# Reading the interface of a minibinder for a plasmid stabilization protein

The starting design is a 72-residue helical minibinder that sits against a bacterial plasmid stabilization system protein.

Target sequence: MEFHIELTELALEMIGAIKDRREQQGIIHRIQKLKREPLQQGKPLTGDLKGLYSVRAVGQRYRVVYQVKSEKIIVVVVGVGRRKEGDKKDVYTLLKKLLERPDG

Starting design: SKMTMEALTEKDIEEMPEGKEKEKAREISRKIRKLVDEGKDESQAYYEPMADLISRIYKERKKMFAEARRRQ

Predicted starting complex, target first:
Amino acid sequence: MEFHIELTELALEMIGAIKDRREQQGIIHRIQKLKREPLQQGKPLTGDLKGLYSVRAVGQRYRVVYQVKSEKIIVVVVGVGRRKEGDKKDVYTLLKKLLERPDG
Amino acid sequence: SKMTMEALTEKDIEEMPEGKEKEKAREISRKIRKLVDEGKDESQAYYEPMADLISRIYKERKKMFAEARRRQ
């Protein structure tokens, strides 16, 4: 069973901001692998990001953060960024701030 | 709304200002769509043009944002 992959506007912008072309390609490659068994690949997140999953990309430097809508067979990539534990530019820290105002 | 990776970038291309960059993005998008139709969306042949397309869309958005700030 293959899931459809969707990118949010935020995820598209985060990928586009990556200057290294090889890293961009590696991230896209990792995202495409989520078409199969996305719930078995990623780690469930907690706290403010509860309900989302993450996988490592480009070694351990990047995280791809996604939601799985199993009923619709869709993976929604909500963010992509570097893991910088304890830093304001850390992908999880940025997503917590940017997703606080997700819907009206 | 259900958006695929290819469908999402298609909308973003249509929002680009008319010109050479929009035409180039359309060319890349057509190549990507053909690769998907051929079942090659899990190969390097797909990852490179997809990265190229995303980068072009992002750069164009940055230009539009910078231009809008200049005019305010």

The binder's third helix lies along a helical face of the target that includes I15, Q25, I28 and Q32. The loop before this helix reaches target K35 and R36, while the binder's N-terminal loop and first helix meet the target strand from I5 to L7. Every structure and binding outcome here comes from computation, not experiment.

Each candidate is built from, and compared with, the best design so far, called the working design. All mutations are in the binder.

## 1. T4V

Problem: In which direction does T4V shift affinity for the target?

Solution: Downward; predicted affinity drops. Threonine and valine at this loop position both only graze target I5 and E6. Neighbouring binder M5 trades target L7 for I31, but the contacts do not clearly explain the loss. T4 stays.

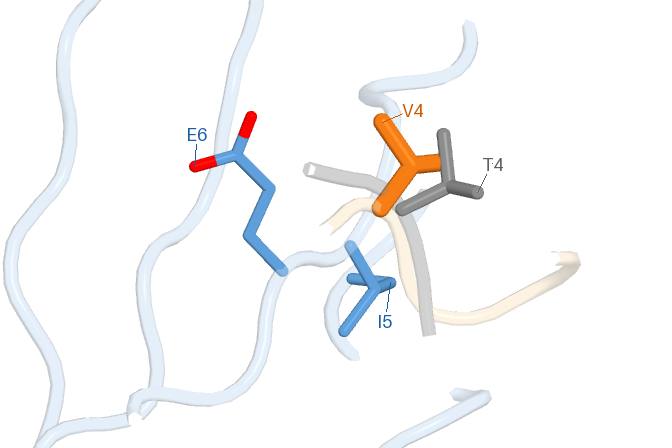
T4V beside target I5 and E6, with the old side chain in gray, the new one in orange and target residues in blue. In every panel, a dashed line is a polar contact in that particular model; the description keeps to bonds found in a majority of the models.

## 2. Y46E

Problem: Is Y46E likely to strengthen binding?

Solution: No, it is predicted to weaken it greatly. Y46, in the third helix, rests against target I28 and Q32, and with glutamate no reliable bound arrangement emerges. A charged group is probably a poor substitute for a ring covering nonpolar isoleucine. Y46 stays.

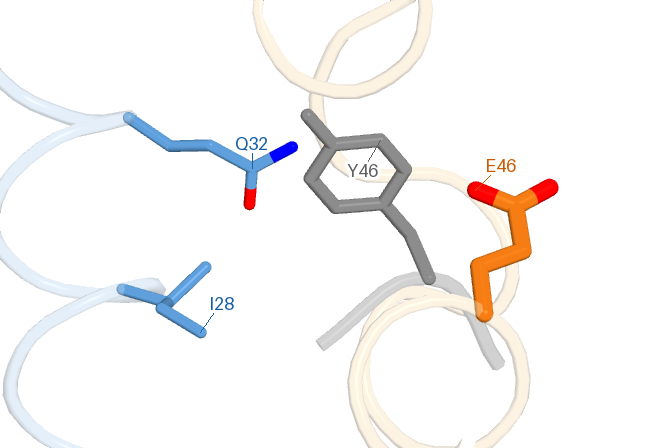
Y46E with target I28 and Q32.

## 3. M5L and Y58I

Problem: If M5L and Y58I were made together, would binding suffer?

Solution: Yes, modelled binding suffers badly. M5, in the first helix, touches target I5 and L7 and shares a backbone hydrogen bond with I5. Y58, in the third helix, covers target E13, G16 and A17. The candidate cannot be placed with confidence and is set aside. Branched side chains may fit these surfaces poorly, but either mutation could be responsible.

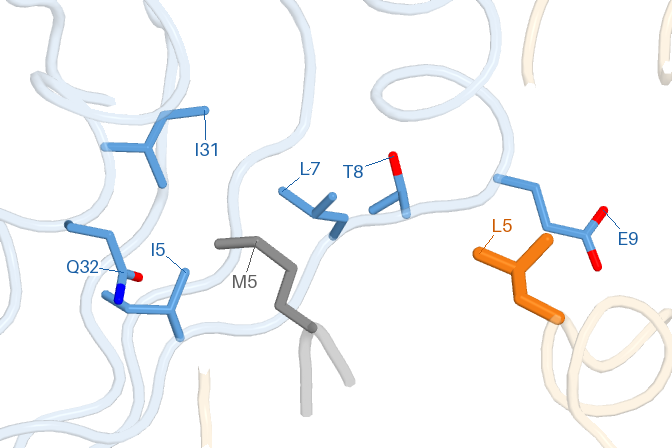
M5L laid onto the earlier pose, near target I5, L7, I31 and Q32.

## 4. E42F

Problem: Is E42F a gain-of-affinity mutation?

Solution: Yes, predicted affinity improves greatly. In the loop before the third helix, E42 forms salt bridges with target K35 and R36 but sits near the like charge of target E2. Phenylalanine instead lies against target H29, Q32 and K33. Covering these side chains and removing the repulsion plausibly outweigh the lost salt bridges.

Elsewhere, a backbone hydrogen bond from binder M3 to target L7 replaces the one from binder M5 to target I5. Binder K2 approaches target V76 and K69, and binder R61 loses its salt bridge to target E13. This candidate becomes the working design.

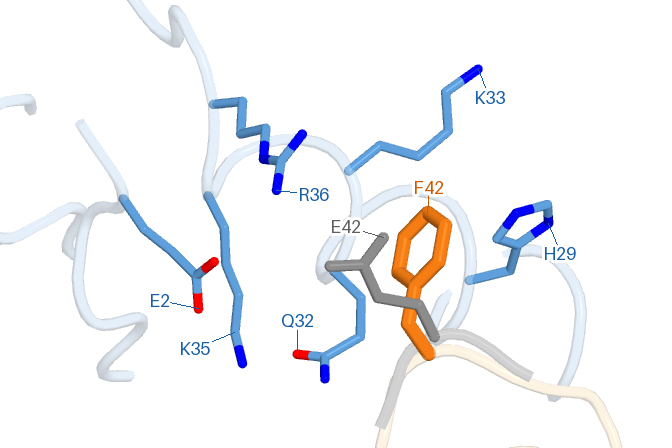
E42F among target E2, H29, Q32, K33, K35 and R36.

## 5. Y46N

Problem: Which way does Y46N move affinity?

Solution: Sharply downward, by prediction. Asparagine removes the ring that meets target I28 and Q32, and no dependable complex results. Since a neutral replacement fares as poorly as glutamate, the likely trouble is lost bulk and nonpolar surface more than charge. Y46 is kept.

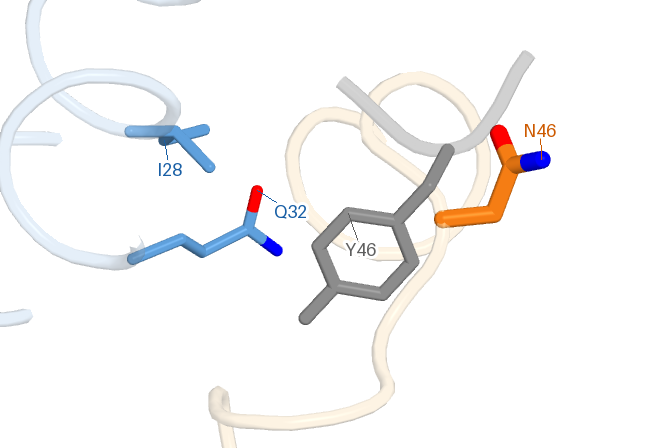
Y46N with target I28 and Q32.

## 6. D52Y

Problem: Is D52Y likely to strengthen binding?

Solution: No, it is predicted to be neutral. D52, in the third helix, forms a salt bridge with target R21, and tyrosine leans on that same arginine. An aromatic contact seems to be a fair exchange for the charge pair. The working design keeps D52.

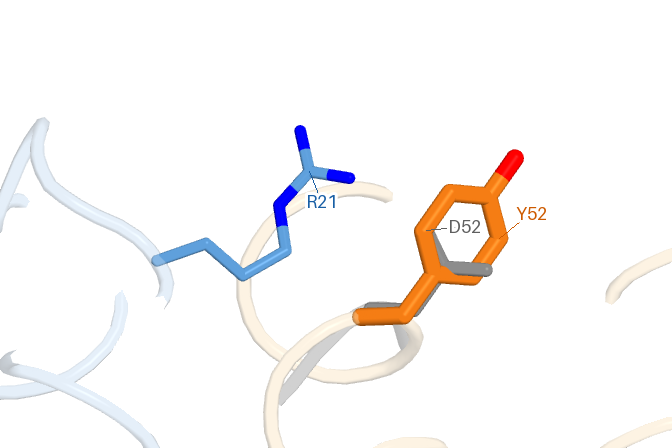
D52Y beside target R21.

## 7. Y47L

Problem: If Y47L were made, would binding suffer?

Solution: No, it is expected to hold steady. Y47, in the third helix, spans target Q25, I28, H29 and Q32, whereas leucine reaches only I28 and H29. Binder D41 also loses a hydrogen bond to target Q32, and binder Y46 and A51 lose touch with target I28 and Q25, respectively. Nonpolar cover at the centre of the patch may be enough. With no gain, Y47 stays.

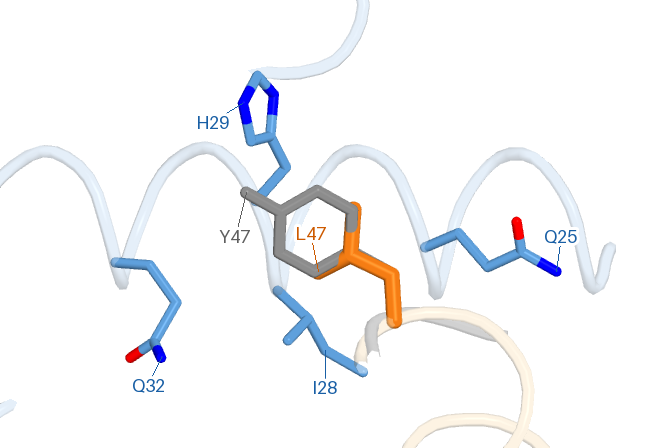
Y47L against target Q25, I28, H29 and Q32.

## 8. S55N

Problem: Does S55N bring a gain in affinity?

Solution: No, it greatly reduces predicted affinity. In the working design, S55 of the third helix only brushes target R21 and Q24, though it hydrogen bonds to Q24 in the starting design. Asparagine leaves the binder's placement uncertain. The larger side chain may lack room, but such light contacts do not explain so large a loss. S55 stays.

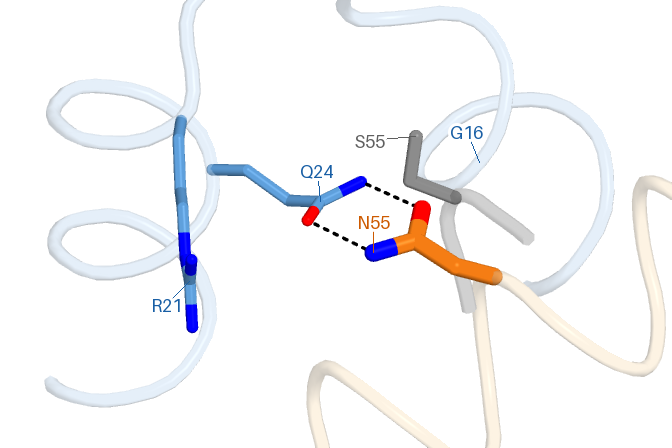
S55N near target G16, R21 and Q24.

## 9. M5D and Y47L

Problem: In which direction do M5D and Y47L together shift affinity?

Solution: Downward; computed affinity falls steeply. M5 nestles against target L7 and I28, while aspartate finds no lasting partner. L47 still meets target Q25, I28 and H29, but the binder shifts and its N-terminal loop loses contacts with target L7 and V76. Because Y47L alone is neutral, M5D is the likely cause, presumably by bringing charge to a nonpolar patch. Neither is carried forward.

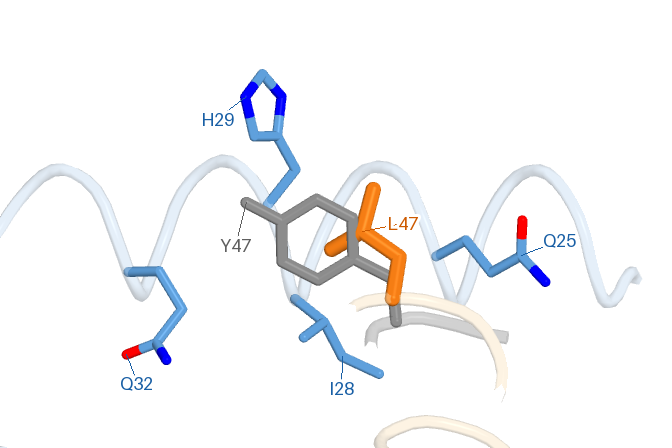
Y47L in the double mutant, with target Q25, I28, H29 and Q32.

## 10. T4W and I54Q

Problem: Are T4W and I54Q together likely to strengthen binding?

Solution: No, predicted binding is far weaker. T4 lies lightly beside target I5 and E6, while I54, in the third helix, presses on target L12 and I15. The candidate has no trustworthy bound structure and is dropped. A polar amide may suit that nonpolar surface poorly, though the bulky tryptophan could also contribute.

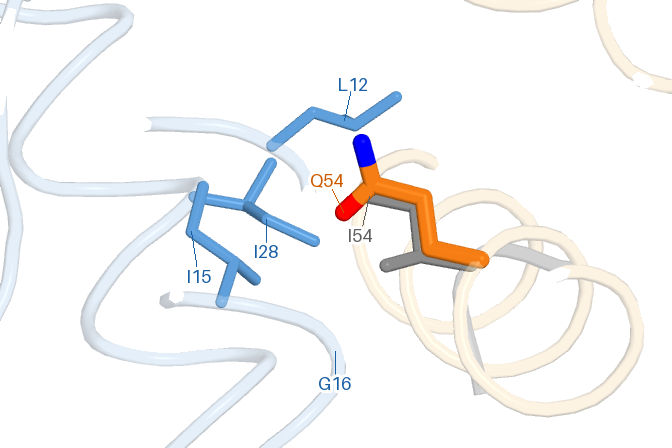
I54Q laid onto the earlier pose, with target L12, I15, G16 and I28.

## 11. F42E and Q44P

Problem: If F42E and Q44P were made, would binding suffer?

Solution: Yes, it is predicted to suffer severely. F42 covers target H29, Q32 and K33, and Q44, early in the third helix, hydrogen bonds to target Q25. With both replaced, no convincing complex forms. F42E undoes an earlier gain, and proline cannot make glutamine's side-chain hydrogen bond, so both may contribute. The working design stands.

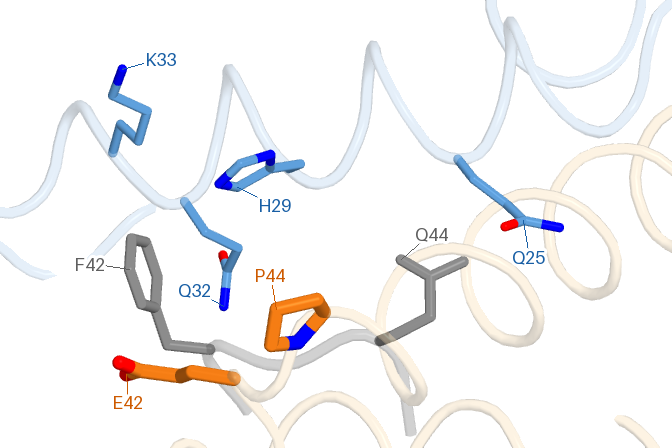
F42E and Q44P laid onto the earlier pose, with target Q25, H29, Q32 and K33.

## 12. Y58T

Problem: Is Y58T a gain-of-affinity mutation?

Solution: No, modelled affinity is much lower. Tyrosine stretches across target E13, G16 and A17, but threonine reaches only E13. The binder shifts, losing its N-terminal loop's contacts with target L7 and V76. Glycine and alanine leave a shallow surface on a helix, which a broad ring probably covers better than a short branch. Y58 stays.

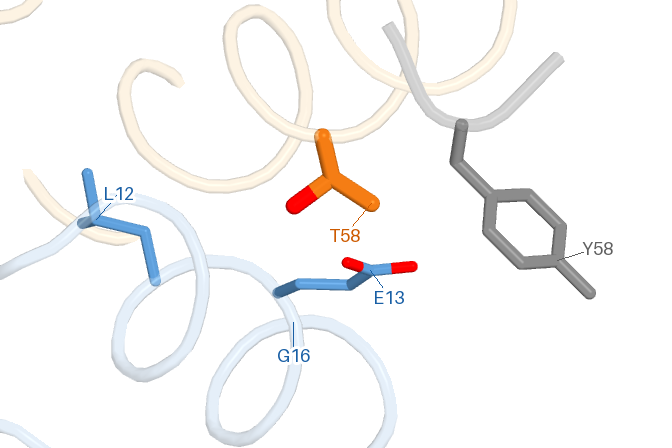
Y58T with target L12, E13 and G16, the old binder laid onto the new pose.

## 13. Q44N

Problem: Which way does Q44N shift affinity?

Solution: Downward; a large drop is predicted. Q44 hydrogen bonds to target Q25, and with asparagine the binder cannot be positioned reliably. The amide is retained on a side chain one carbon shorter, which suggests that reach matters. Q44 is kept.

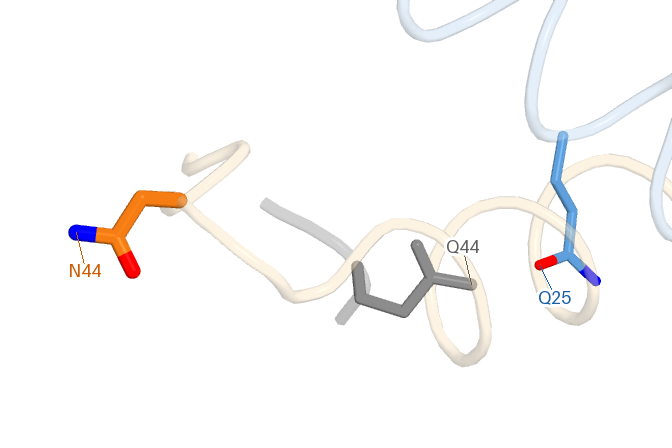
Q44N laid onto the earlier pose, beside target Q25.

## 14. K2P and D12L

Problem: Are K2P and D12L together likely to strengthen binding?

Solution: Yes, stronger binding is predicted. In the N-terminal loop, proline keeps lysine's contact with target V76 and removes a positive charge near target K69. In the first helix, binder D12 only skims target L12, and the new leucine only skims target E9 and L12. Relief of repulsion is a plausible reason, but neither mutation is tested alone. Both enter the working design alongside E42F.

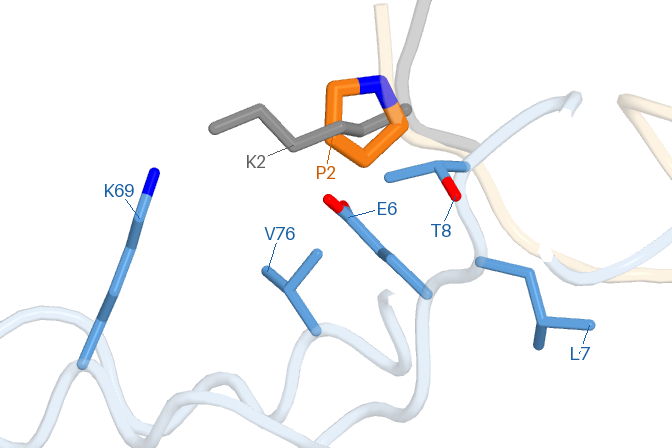
K2P near target E6, L7, T8, K69 and V76.

## 15. P2L and Q44K

Problem: If P2L and Q44K were made, would binding suffer?

Solution: Yes, computed binding weakens. Leucine keeps proline's contact with target V76 and adds target T8, while lysine gives up the hydrogen bond to target Q25 and finds no stable replacement. That loss fits the Q44N result, although the two mutations cannot be separated here. Neither is kept.

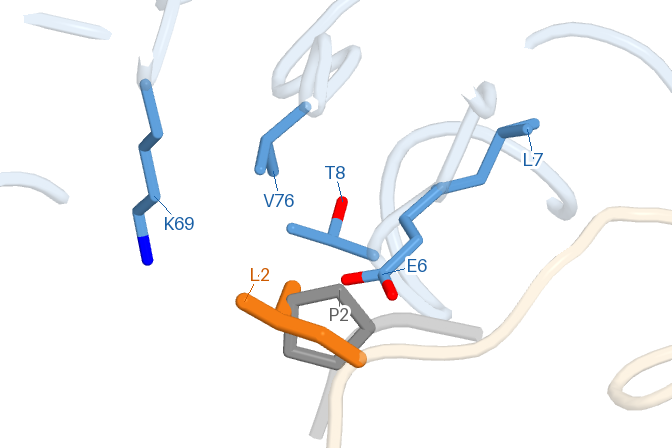
P2L near target E6, L7, T8, K69 and V76.

## 16. T4M

Problem: Does T4M bring a gain in affinity?

Solution: No, predicted affinity is essentially unchanged. Like threonine, methionine makes only glancing contact with target I5 and E6, and it also grazes target H4. Binder T9 loses touch with target L12. These contacts do not show why methionine is tolerated when valine, in the starting design, is not. T4 stays.

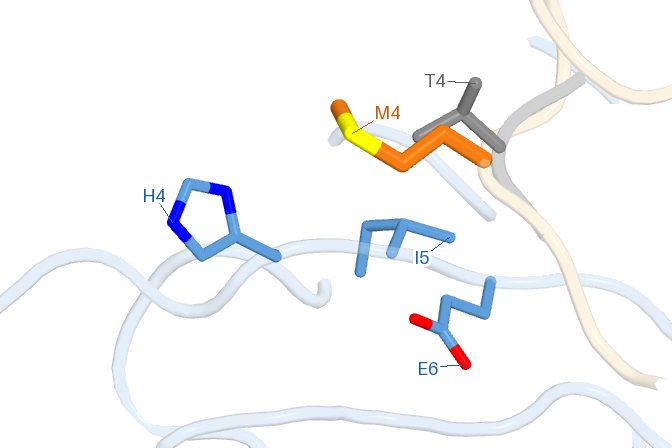
T4M beside target H4, I5 and E6.

## 17. L8P

Problem: In which direction does L8P shift affinity?

Solution: Downward; affinity is expected to fall greatly. L8, in the first helix, fits against target L7, E9 and L12, while proline retains only L7. Binder P2 leaves target V76, binder L12 replaces T9 against target L12, and the backbone hydrogen bond from binder M3 to target L7 gives way to one from binder M5 to target I5. Proline probably both covers less surface and distorts the helix. L8 stays.

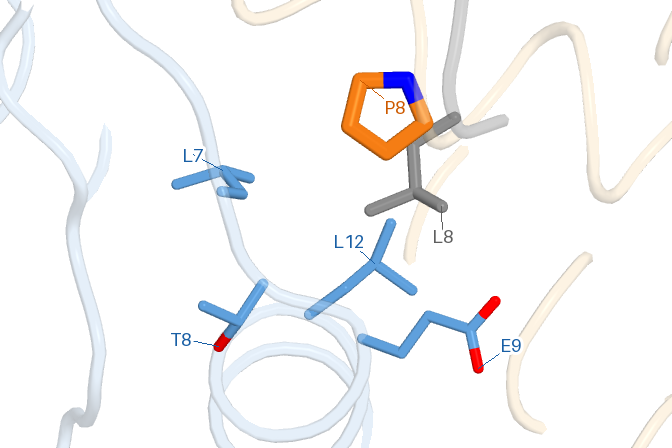
L8P with target L7, T8, E9 and L12.

## 18. M3K and I54Q

Problem: Are M3K and I54Q together likely to strengthen binding?

Solution: No, they are predicted to weaken it greatly. Lysine at loop position 3 preserves the backbone hydrogen bond to target L7. Glutamine at 54 keeps target L12 but loses I15, while binder D52 settles against target R21. I54Q appears in two much poorer candidates, which hints at a need for nonpolar contact there, though it is never tested alone. Neither mutation is adopted.

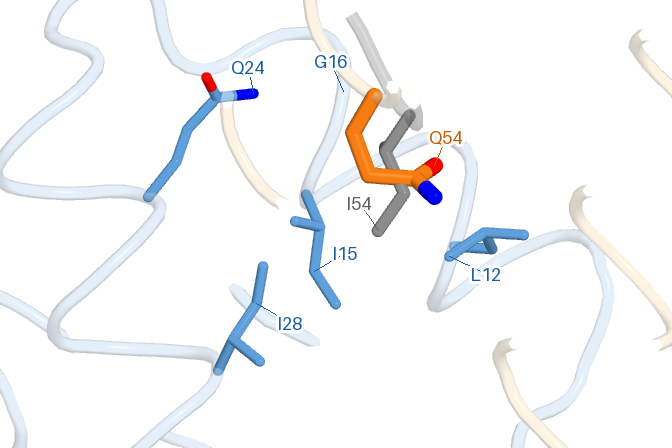
I54Q among target L12, I15, G16, Q24 and I28.

## 19. E48S

Problem: If E48S were made, would binding suffer?

Solution: No, modelled binding holds steady. E48, in the third helix, rests on target Q25, which serine scarcely reaches. That contact apparently contributes little. The working design keeps E48.

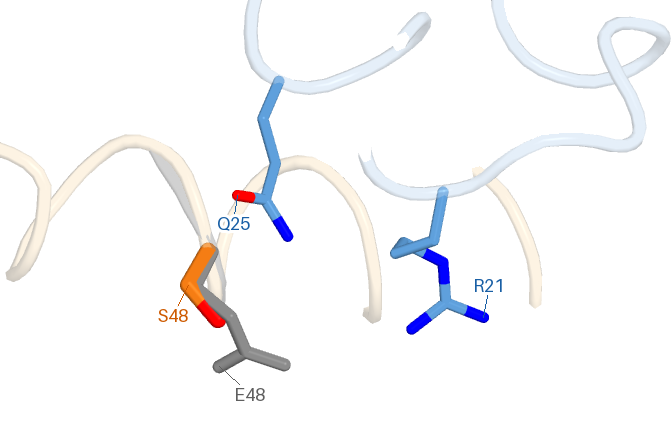
E48S near target R21 and Q25.

## The final design

The best design overall is candidate 14, carrying K2P, D12L and E42F. It is predicted to bind far better than the starting design, and its interface is modelled with confidence.

Final sequence: SPMTMEALTEKLIEEMPEGKEKEKAREISRKIRKLVDEGKDFSQAYYEPMADLISRIYKERKKMFAEARRRQ

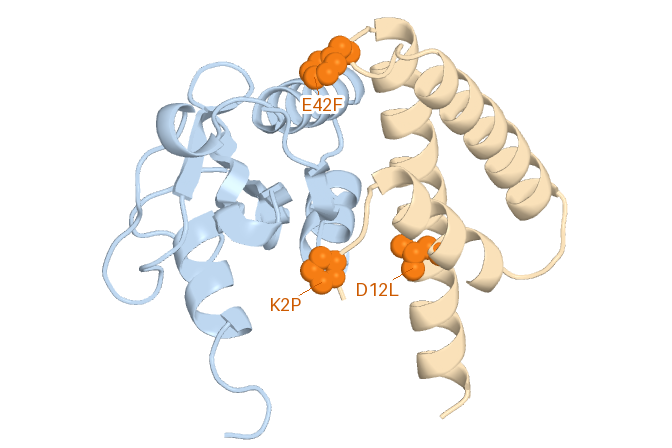
The final complex, with the target in pale blue, the binder in pale orange and the side chains changed by K2P, D12L and E42F as orange spheres.

## What this target wants from a binder

The predictions favor large, mostly nonpolar side chains along the target's helical face. The clearest cases are aromatic: binder F42 beside target Q32 and K35 in the final model, Y46 on target I28 and Q32, and Y58 over target E13, G16 and A17. Binder position 47 accepts tyrosine or leucine. Leucine is favored over proline at 8, and paired mutations suggest keeping nonpolar side chains at 5, against target L7 and I28, and at 54, against target L12 and I15.

Among the binder's polar positions, the predictions favor glutamine at 44 to reach target Q25 and serine at 55 beside target Q24. Proline at 2 and leucine at 12 are favored as a pair, in a design whose N-terminal backbone hydrogen bonds to target L7. Positions 48 and 52 look more forgiving, accepting serine and tyrosine respectively.

The predictions argue against shrinking the binder's rings at 46 and 58, or placing asparagine at 44 or 55, negative charge at 5 or 42, valine at 4 or proline at 8. More tentatively, they also discourage a polar side chain at 54 and a positive charge near target K69.